# Editing a minibinder against Tenascin-R

Target, a fibronectin type-III domain of human Tenascin-R: GPTQILVRDVSDTVAFVEWIPPRAKVDFILLKYGLVGGEGGRTTFRLQPPLSQYSVQALRPGSRYEVSVSAVRGTNESDSATTQFTTEID

Starting design, an 83-residue minibinder: MSKKELIDVVIDILERILDDPALARYFDKDDDPVKQNAFFMKILRIVQKVAKKNGMTLSRPVHYSLADKIFQRLKRKYRRENQ

Here is the predicted structure of the unmutated complex.
Amino acid sequence: GPTQILVRDVSDTVAFVEWIPPRAKVDFILLKYGLVGGEGGRTTFRLQPPLSQYSVQALRPGSRYEVSVSAVRGTNESDSATTQFTTEID
Amino acid sequence: MSKKELIDVVIDILERILDDPALARYFDKDDDPVKQNAFFMKILRIVQKVAKKNGMTLSRPVHYSLADKIFQRLKRKYRRENQ
Repeated sequence: GPTQILVRDVSDTVAFVEWIPPRAKVDFILLKYGLVGGEGGRTTFRLQPPLSQYSVQALRPGSRYEVSVSAVRGTNESDSATTQFTTEID
Repeated sequence: MSKKELIDVVIDILERILDDPALARYFDKDDDPVKQNAFFMKILRIVQKVAKKNGMTLSRPVHYSLADKIFQRLKRKYRRENQ
């Protein structure tokens, strides 16, 4: 599965997420993110390989987020690479 | 040039080079993340060009924040409620 998830260029409403893509062929990448302790639930995007970066938008300023990536082949989902970041205040 | 003025200029540019159907397609209700990413990257490039032309240097967080403000304003304007 994907490894070494890194978040950089964090602003008040955007975070640039990158990861090392899986070595094996996969059907798609799952990018998931949401507030830590998260009453808002999580947002999930299906991304096509070999995409290894994505800018998550429309984030709440001054807030702690968790983001994860995993990969799917058939019915199998890999372990996730997960990290946290905090958006800047507005 | 203020950040507000930069946002307005970039939106004006995008509305001149894309017609209403093209803008609406970026914001279809199925929210294709590939289309969203491509459009966000286009906004980032235009923000940088306009900023450079006007002698502005943007930090990367400010660059991304402004691009997102532009994206969300266009999304509110062109997204169809009944799609």

The binder meets the target with two helices. Helix 3 lies against target strand residues F45, L47, Y54 and S55 and reaches V14 and Q57. Helix 4 covers the target loop around D9 to V14, along with F16, Q57 and A58.

All structures and outcomes here come from computation, and no affinity has been measured. Each variant is compared with the parent sequence, the best design up to that point.

## 1. S65→Y

Binder S65, in helix 4, hydrogen-bonds to target D12. With tyrosine there, computed binding goes down. The model cannot place the binder reliably, so the new contacts are unknown. A large ring probably cannot reproduce serine's short reach to the loop.

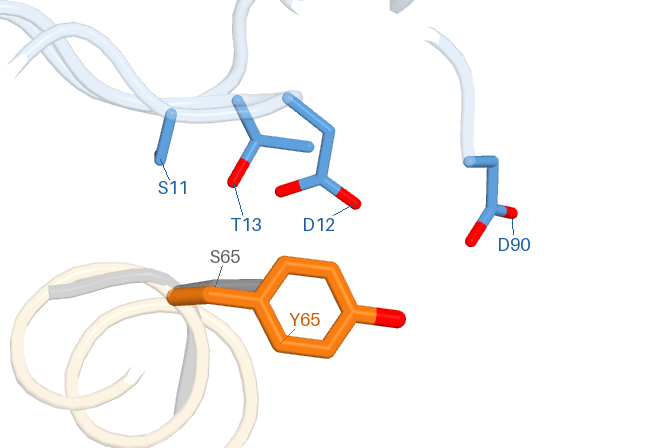
S65→Y laid onto the parent's pose near target S11, D12, T13 and D90, with the old side chain gray, the new one orange and target residues blue. Dashes in these pictures mark polar contacts in a single prediction; some don't hold up in repeat predictions, and the text doesn't count them.

## 2. P33→R

In helix 3, binder P33 rests against target F45, L47 and Y54, and its backbone hydrogen-bonds to Y54. Arginine sends computed binding down and leaves the pose uncertain. A long, charged side chain is likely a poor match for this hydrophobic patch.

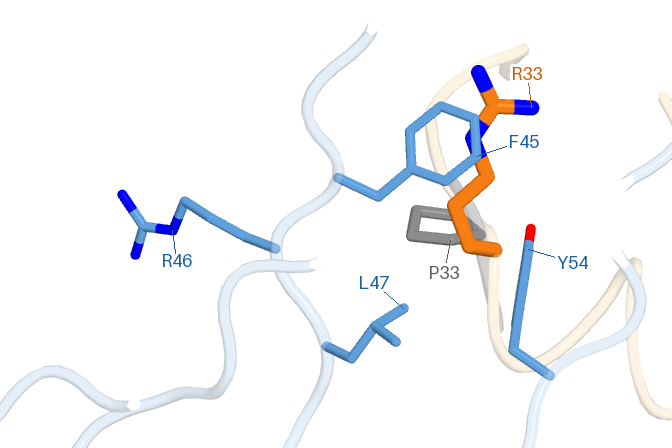
P33→R beside target F45, R46, L47 and Y54.

## 3. F71→I

Binder F71, in helix 4, lies against target Q57. Computed binding goes down with isoleucine, and no dependable complex emerges. Both residues are hydrophobic, so the flat ring's shape or reach may be what counts.

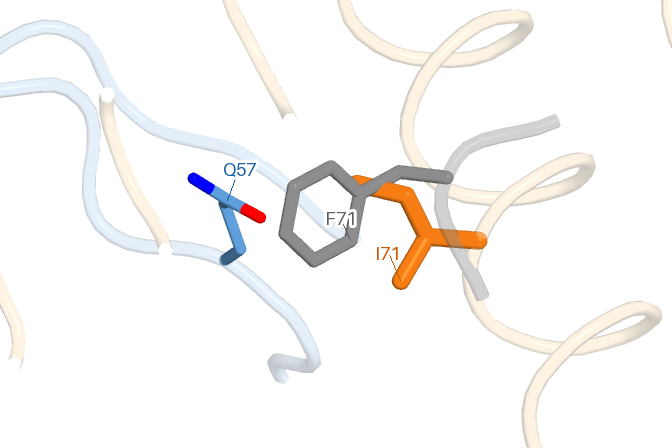
F71→I beside target Q57.

## 4. Q72→E

The next binder residue, Q72, only grazes target Q57 and A58. The edit keeps its size and adds a negative charge. Computed binding goes down, again without a trustworthy pose. Such light contacts explain little, though a new acid one turn from binder D68 could be unfavorable.

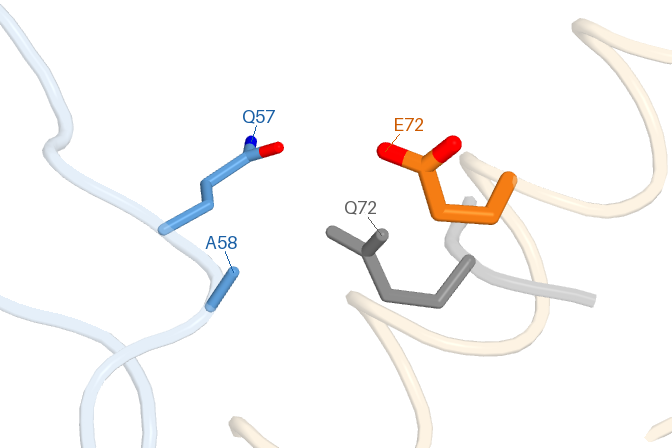
Q72→E near target Q57 and A58.

## 5. Y64→A

Binder Y64, in helix 4, leans on target D9, V14 and F16. Trimmed to alanine, it gives a large rise in computed binding, and this variant becomes the parent sequence.

A64 still touches V14 and F16. In helix 3, binder N37 gains hydrogen bonds to the side chain and backbone of target S55, and binder F40 now reaches target F16. The tyrosine may have been propping the surfaces apart, so that removing it lets the neighboring helix settle.

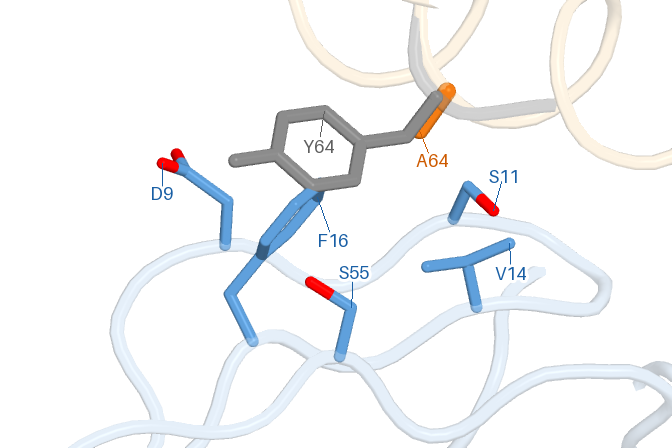
Y64→A among target D9, S11, V14, F16 and S55.

## 6. Q72→E

This edit returns on the new parent, where binder Q72 still skims target Q57 and A58. Computed binding goes down steeply. E72 keeps only a faint contact with A58, and binder D68 stops pressing against target Q57. That loss suggests the added charge disturbs the arrangement around D68.

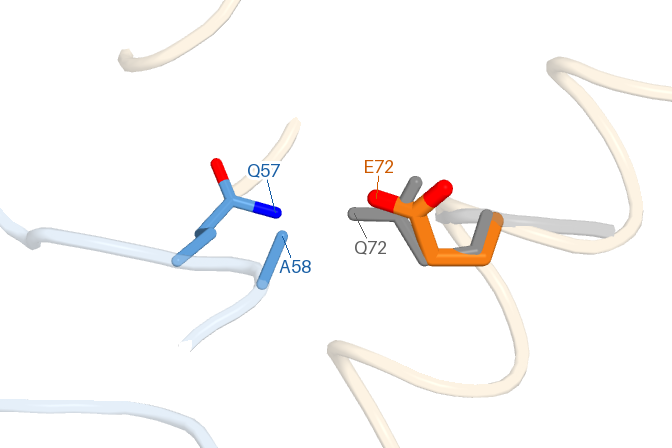
Q72→E in the A64 background, near target Q57 and A58.

## 7. D20→E

Binder D20 sits in helix 2, with no lasting target contact. Computed binding is essentially unchanged by glutamate. E20 also stays clear of the target, so a slightly longer acid has little to affect.

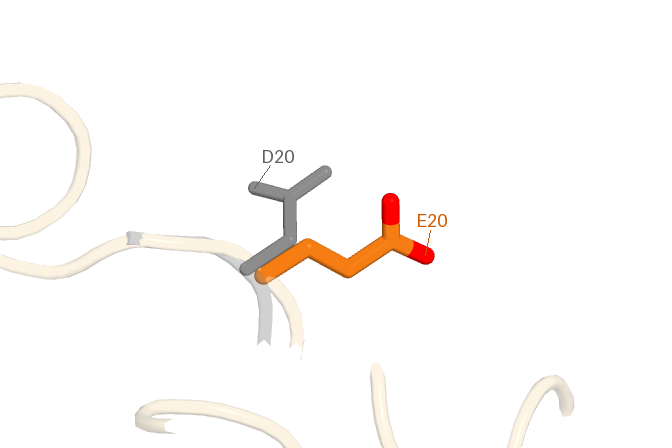
D20→E, with no target residue close enough to draw.

## 8. S65→G and Q72→N

Binder S65 hydrogen-bonds to target D12, while binder Q72 brushes target Q57 and A58. Together the edits take computed binding far down, and the pose becomes unreliable. Glycine removes the hydroxyl and may loosen helix 4, and asparagine shortens the amide's reach. Either could be responsible.

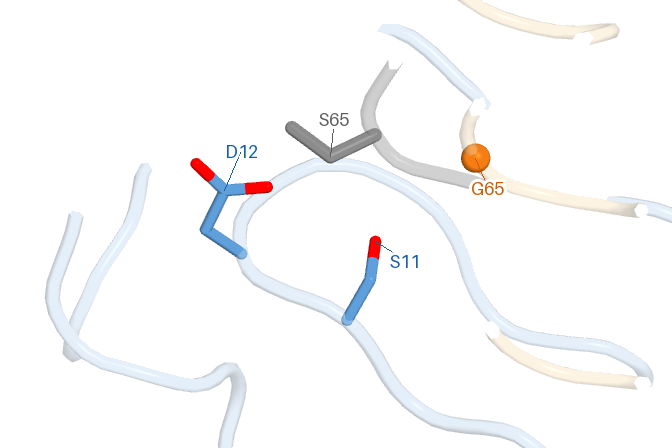
S65→G beside target S11 and D12.

## 9. R60→K

In helix 4, binder R60 lies against target D9 and forms a salt bridge with it. Lysine leaves computed binding about level, and the parent keeps R60. K60 makes only glancing contact with D9 and loses the bridge, which apparently contributes little.

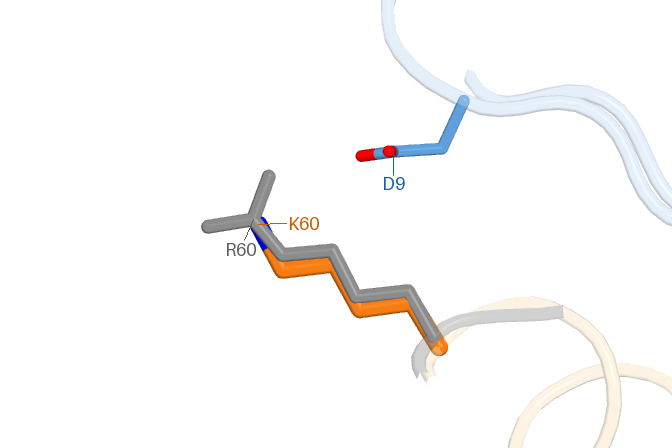
R60→K beside target D9.

## 10. F40→Y

Binder F40, in helix 3, nestles among target V14, F16, S55 and Q57. Adding a hydroxyl to its ring brings computed binding down. Y40 keeps V14, S55 and Q57 but loses F16, as does binder L44, and the hydrogen bonds from binder N37 to target S55 disappear. The spot seems too snug for the extra polar group.

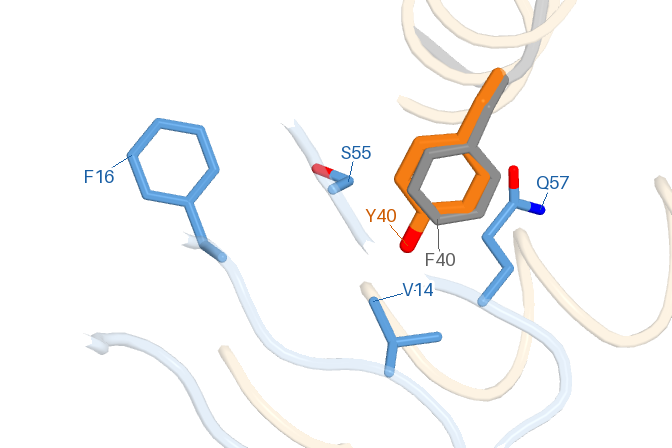
F40→Y among target V14, F16, S55 and Q57.

## 11. L44→W and Q72→I

Binder L44, in helix 3, touches target F16, and binder Q72 sits at the edge of target Q57 and A58. Computed binding goes down sharply, with no reliable placement of the binder. Tryptophan may crowd F16, or isoleucine may be a poor substitute for the polar amide; this variant cannot distinguish the two.

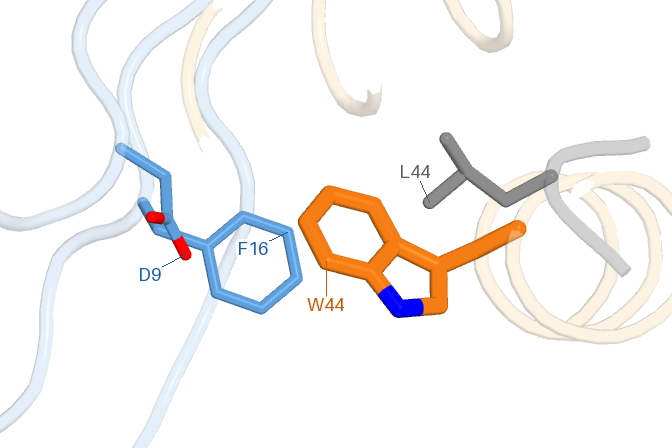
L44→W near target D9 and F16.

## 12. F40→A and P61→G

Binder F40 contacts target V14, F16, S55 and Q57, and binder P61, in helix 4, meets target S11 and E88. The pair produces a large drop in computed binding and an unresolved pose. Alanine probably leaves a cavity and glycine adds flexibility, but their shares of the loss are unknown.

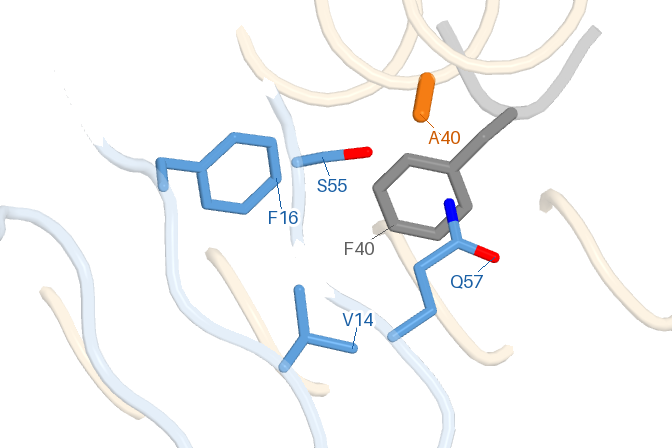
F40→A among target V14, F16, S55 and Q57.

## 13. V34→Q

Binder V34, in helix 3, just reaches target L47. With glutamine, computed binding goes up, and the edit joins the parent sequence. Q34 lies along target L47, Q48 and L51 and hydrogen-bonds to the backbone of Q48. Its length and polar tip likely let it engage a loop beyond valine's reach.

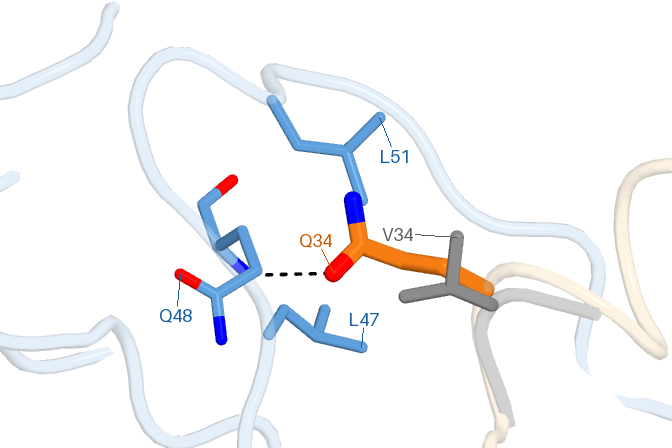
V34→Q beside target L47, Q48 and L51.

## 14. Q34→E and Q72→H

Binder Q34 holds those contacts with target L47, Q48 and L51, while binder Q72 lightly meets target Q57 and A58. Computed binding goes down by a wide margin.

E34 retains the contacts and the hydrogen bond. H72 settles against A58, while binder D68 loses its close fit to Q57 and its hydrogen bond to the A58 backbone. This points toward position 72, although a cost from the charge at 34 cannot be excluded.

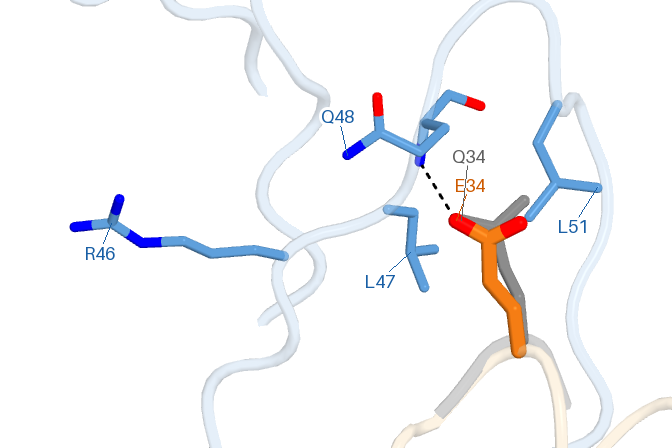
Q34→E beside target R46, L47, Q48 and L51.

## 15. K29→I and H63→A

Neither binder K29, in a loop, nor binder H63, in helix 4, has a steady hold on the target. Computed binding goes up, and both edits are carried forward.

The new residues stay off the target too. Binder R60 gains contact with target F16, however, and binder P61 trades target E88 for D9. A small shift of helix 4 is plausible, but the contacts do not show which edit helps or how.

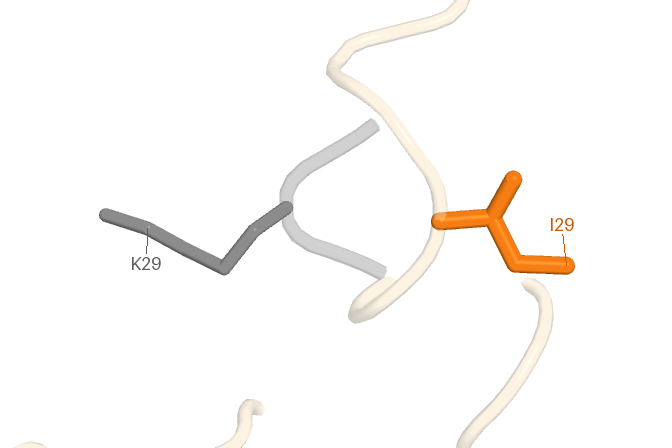
K29→I, with the old binder laid onto the new pose and no target residue close enough to draw.

## 16. L44→Q

This edit puts a polar amide where binder L44 meets target F16. Computed binding hardly moves, and the parent stands. Q44 has no persistent target contact, binder F40 and R60 both lose F16, and R60's salt bridge to target D9 goes. These peripheral contacts appear dispensable.

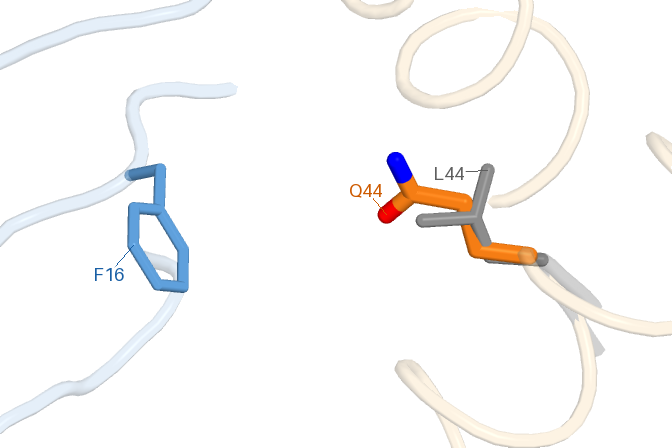
L44→Q near target F16.

## 17. P33→A and F40→N

Binder P33 sits on target F45, L47 and Y54, and binder F40 on target V14, F16, S55 and Q57. Down goes computed binding, by a large amount.

A33 loses L47 but keeps F45, Y54 and the backbone hydrogen bond. N40 retains only Q57, now with a hydrogen bond, while binder D68 loses its hold on Q57 and binder L44 leaves F16. Losing the ring is the likelier cause, though neither edit is tested alone.

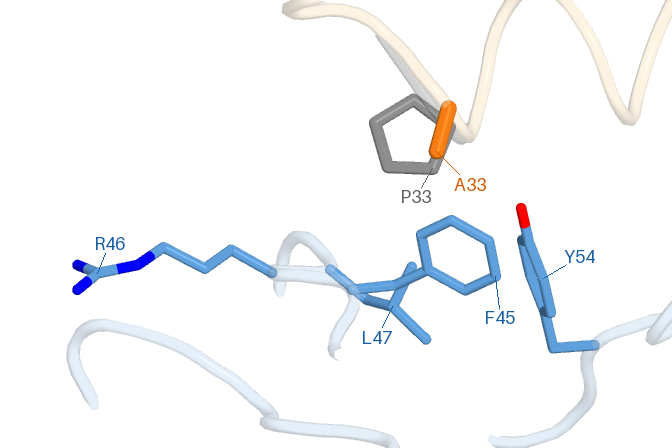
P33→A beside target F45, R46, L47 and Y54.

## 18. V62→A

Binder V62 is in helix 4 but makes no sustained target contact. Computed binding holds steady with alanine, and the edit is not kept. A62 is likewise off the interface, where side-chain size seems to matter little.

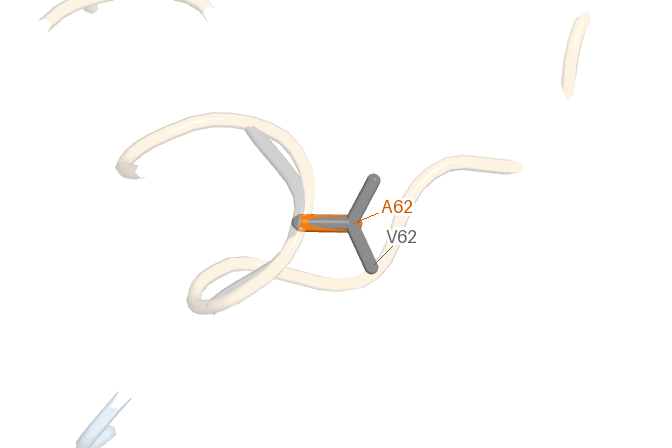
V62→A, with no target residue near enough to show.

## 19. L44→R

Arginine brings a positive charge to the spot where binder L44 touches target F16. There is no appreciable change in computed binding, so L44 stays. R44 finds no stable partner, and binder F40, R60 and A64 all lose F16. As with glutamine, covering F16 looks optional.

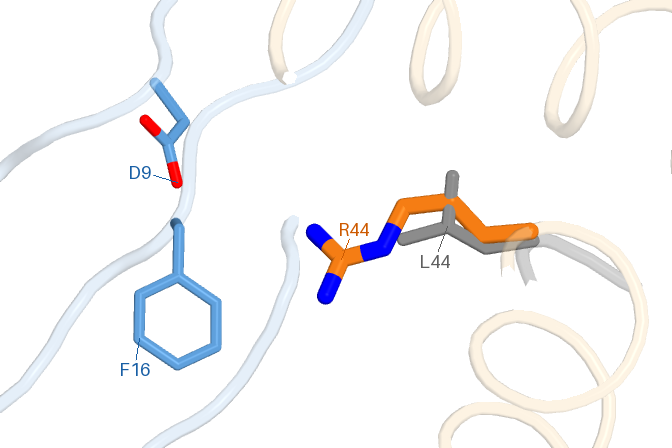
L44→R near target D9 and F16.

## What the predictions favor

The best design carries K29→I, V34→Q, H63→A and Y64→A. Its computed binding is far above the starting design's, and its interface is modelled with confidence.

Final sequence: MSKKELIDVVIDILERILDDPALARYFDIDDDPQKQNAFFMKILRIVQKVAKKNGMTLSRPVAASLADKIFQRLKRKYRRENQ

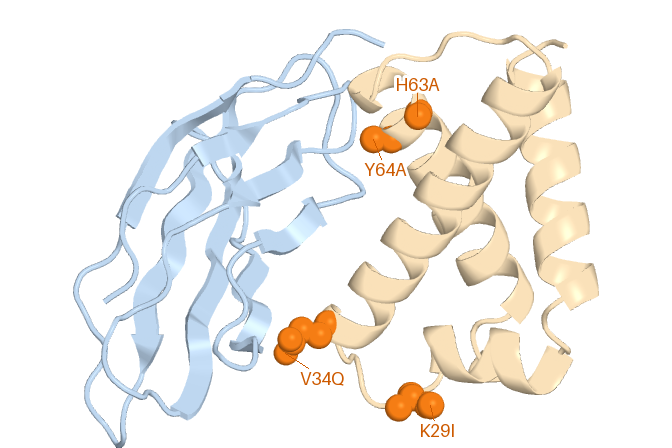
The whole final complex, with the target pale blue, the binder pale orange and side chains that differ from the start as orange spheres.

On helix 3, the predictions favor compact, nonpolar P33 against target F45, L47 and Y54, and a long amide at binder 34 that reaches the target Q48 backbone. Binder N37 links to the target S55 backbone, though it is never edited. Binder 40 is best as phenylalanine, set against target V14, S55 and Q57.

On helix 4, they favor a small side chain at binder 64, over target V14, and serine at 65 facing target D12. Binder D68, also unedited, hydrogen-bonds to target T13, Q57 and the A58 backbone. It is flanked by aromatic F71 and neutral Q72, which is present in every design that improves on its parent. I29 and A63 are favored as a pair, for reasons that remain unclear.

Binder positions 20, 44, 60 and 62 tolerate the single edits tried, and neither covering target F16 nor the salt bridge to target D9 seems essential. The predictions argue against tyrosine at binder 40, 64 or 65, arginine at 33, isoleucine at 71 and a negative charge at 72.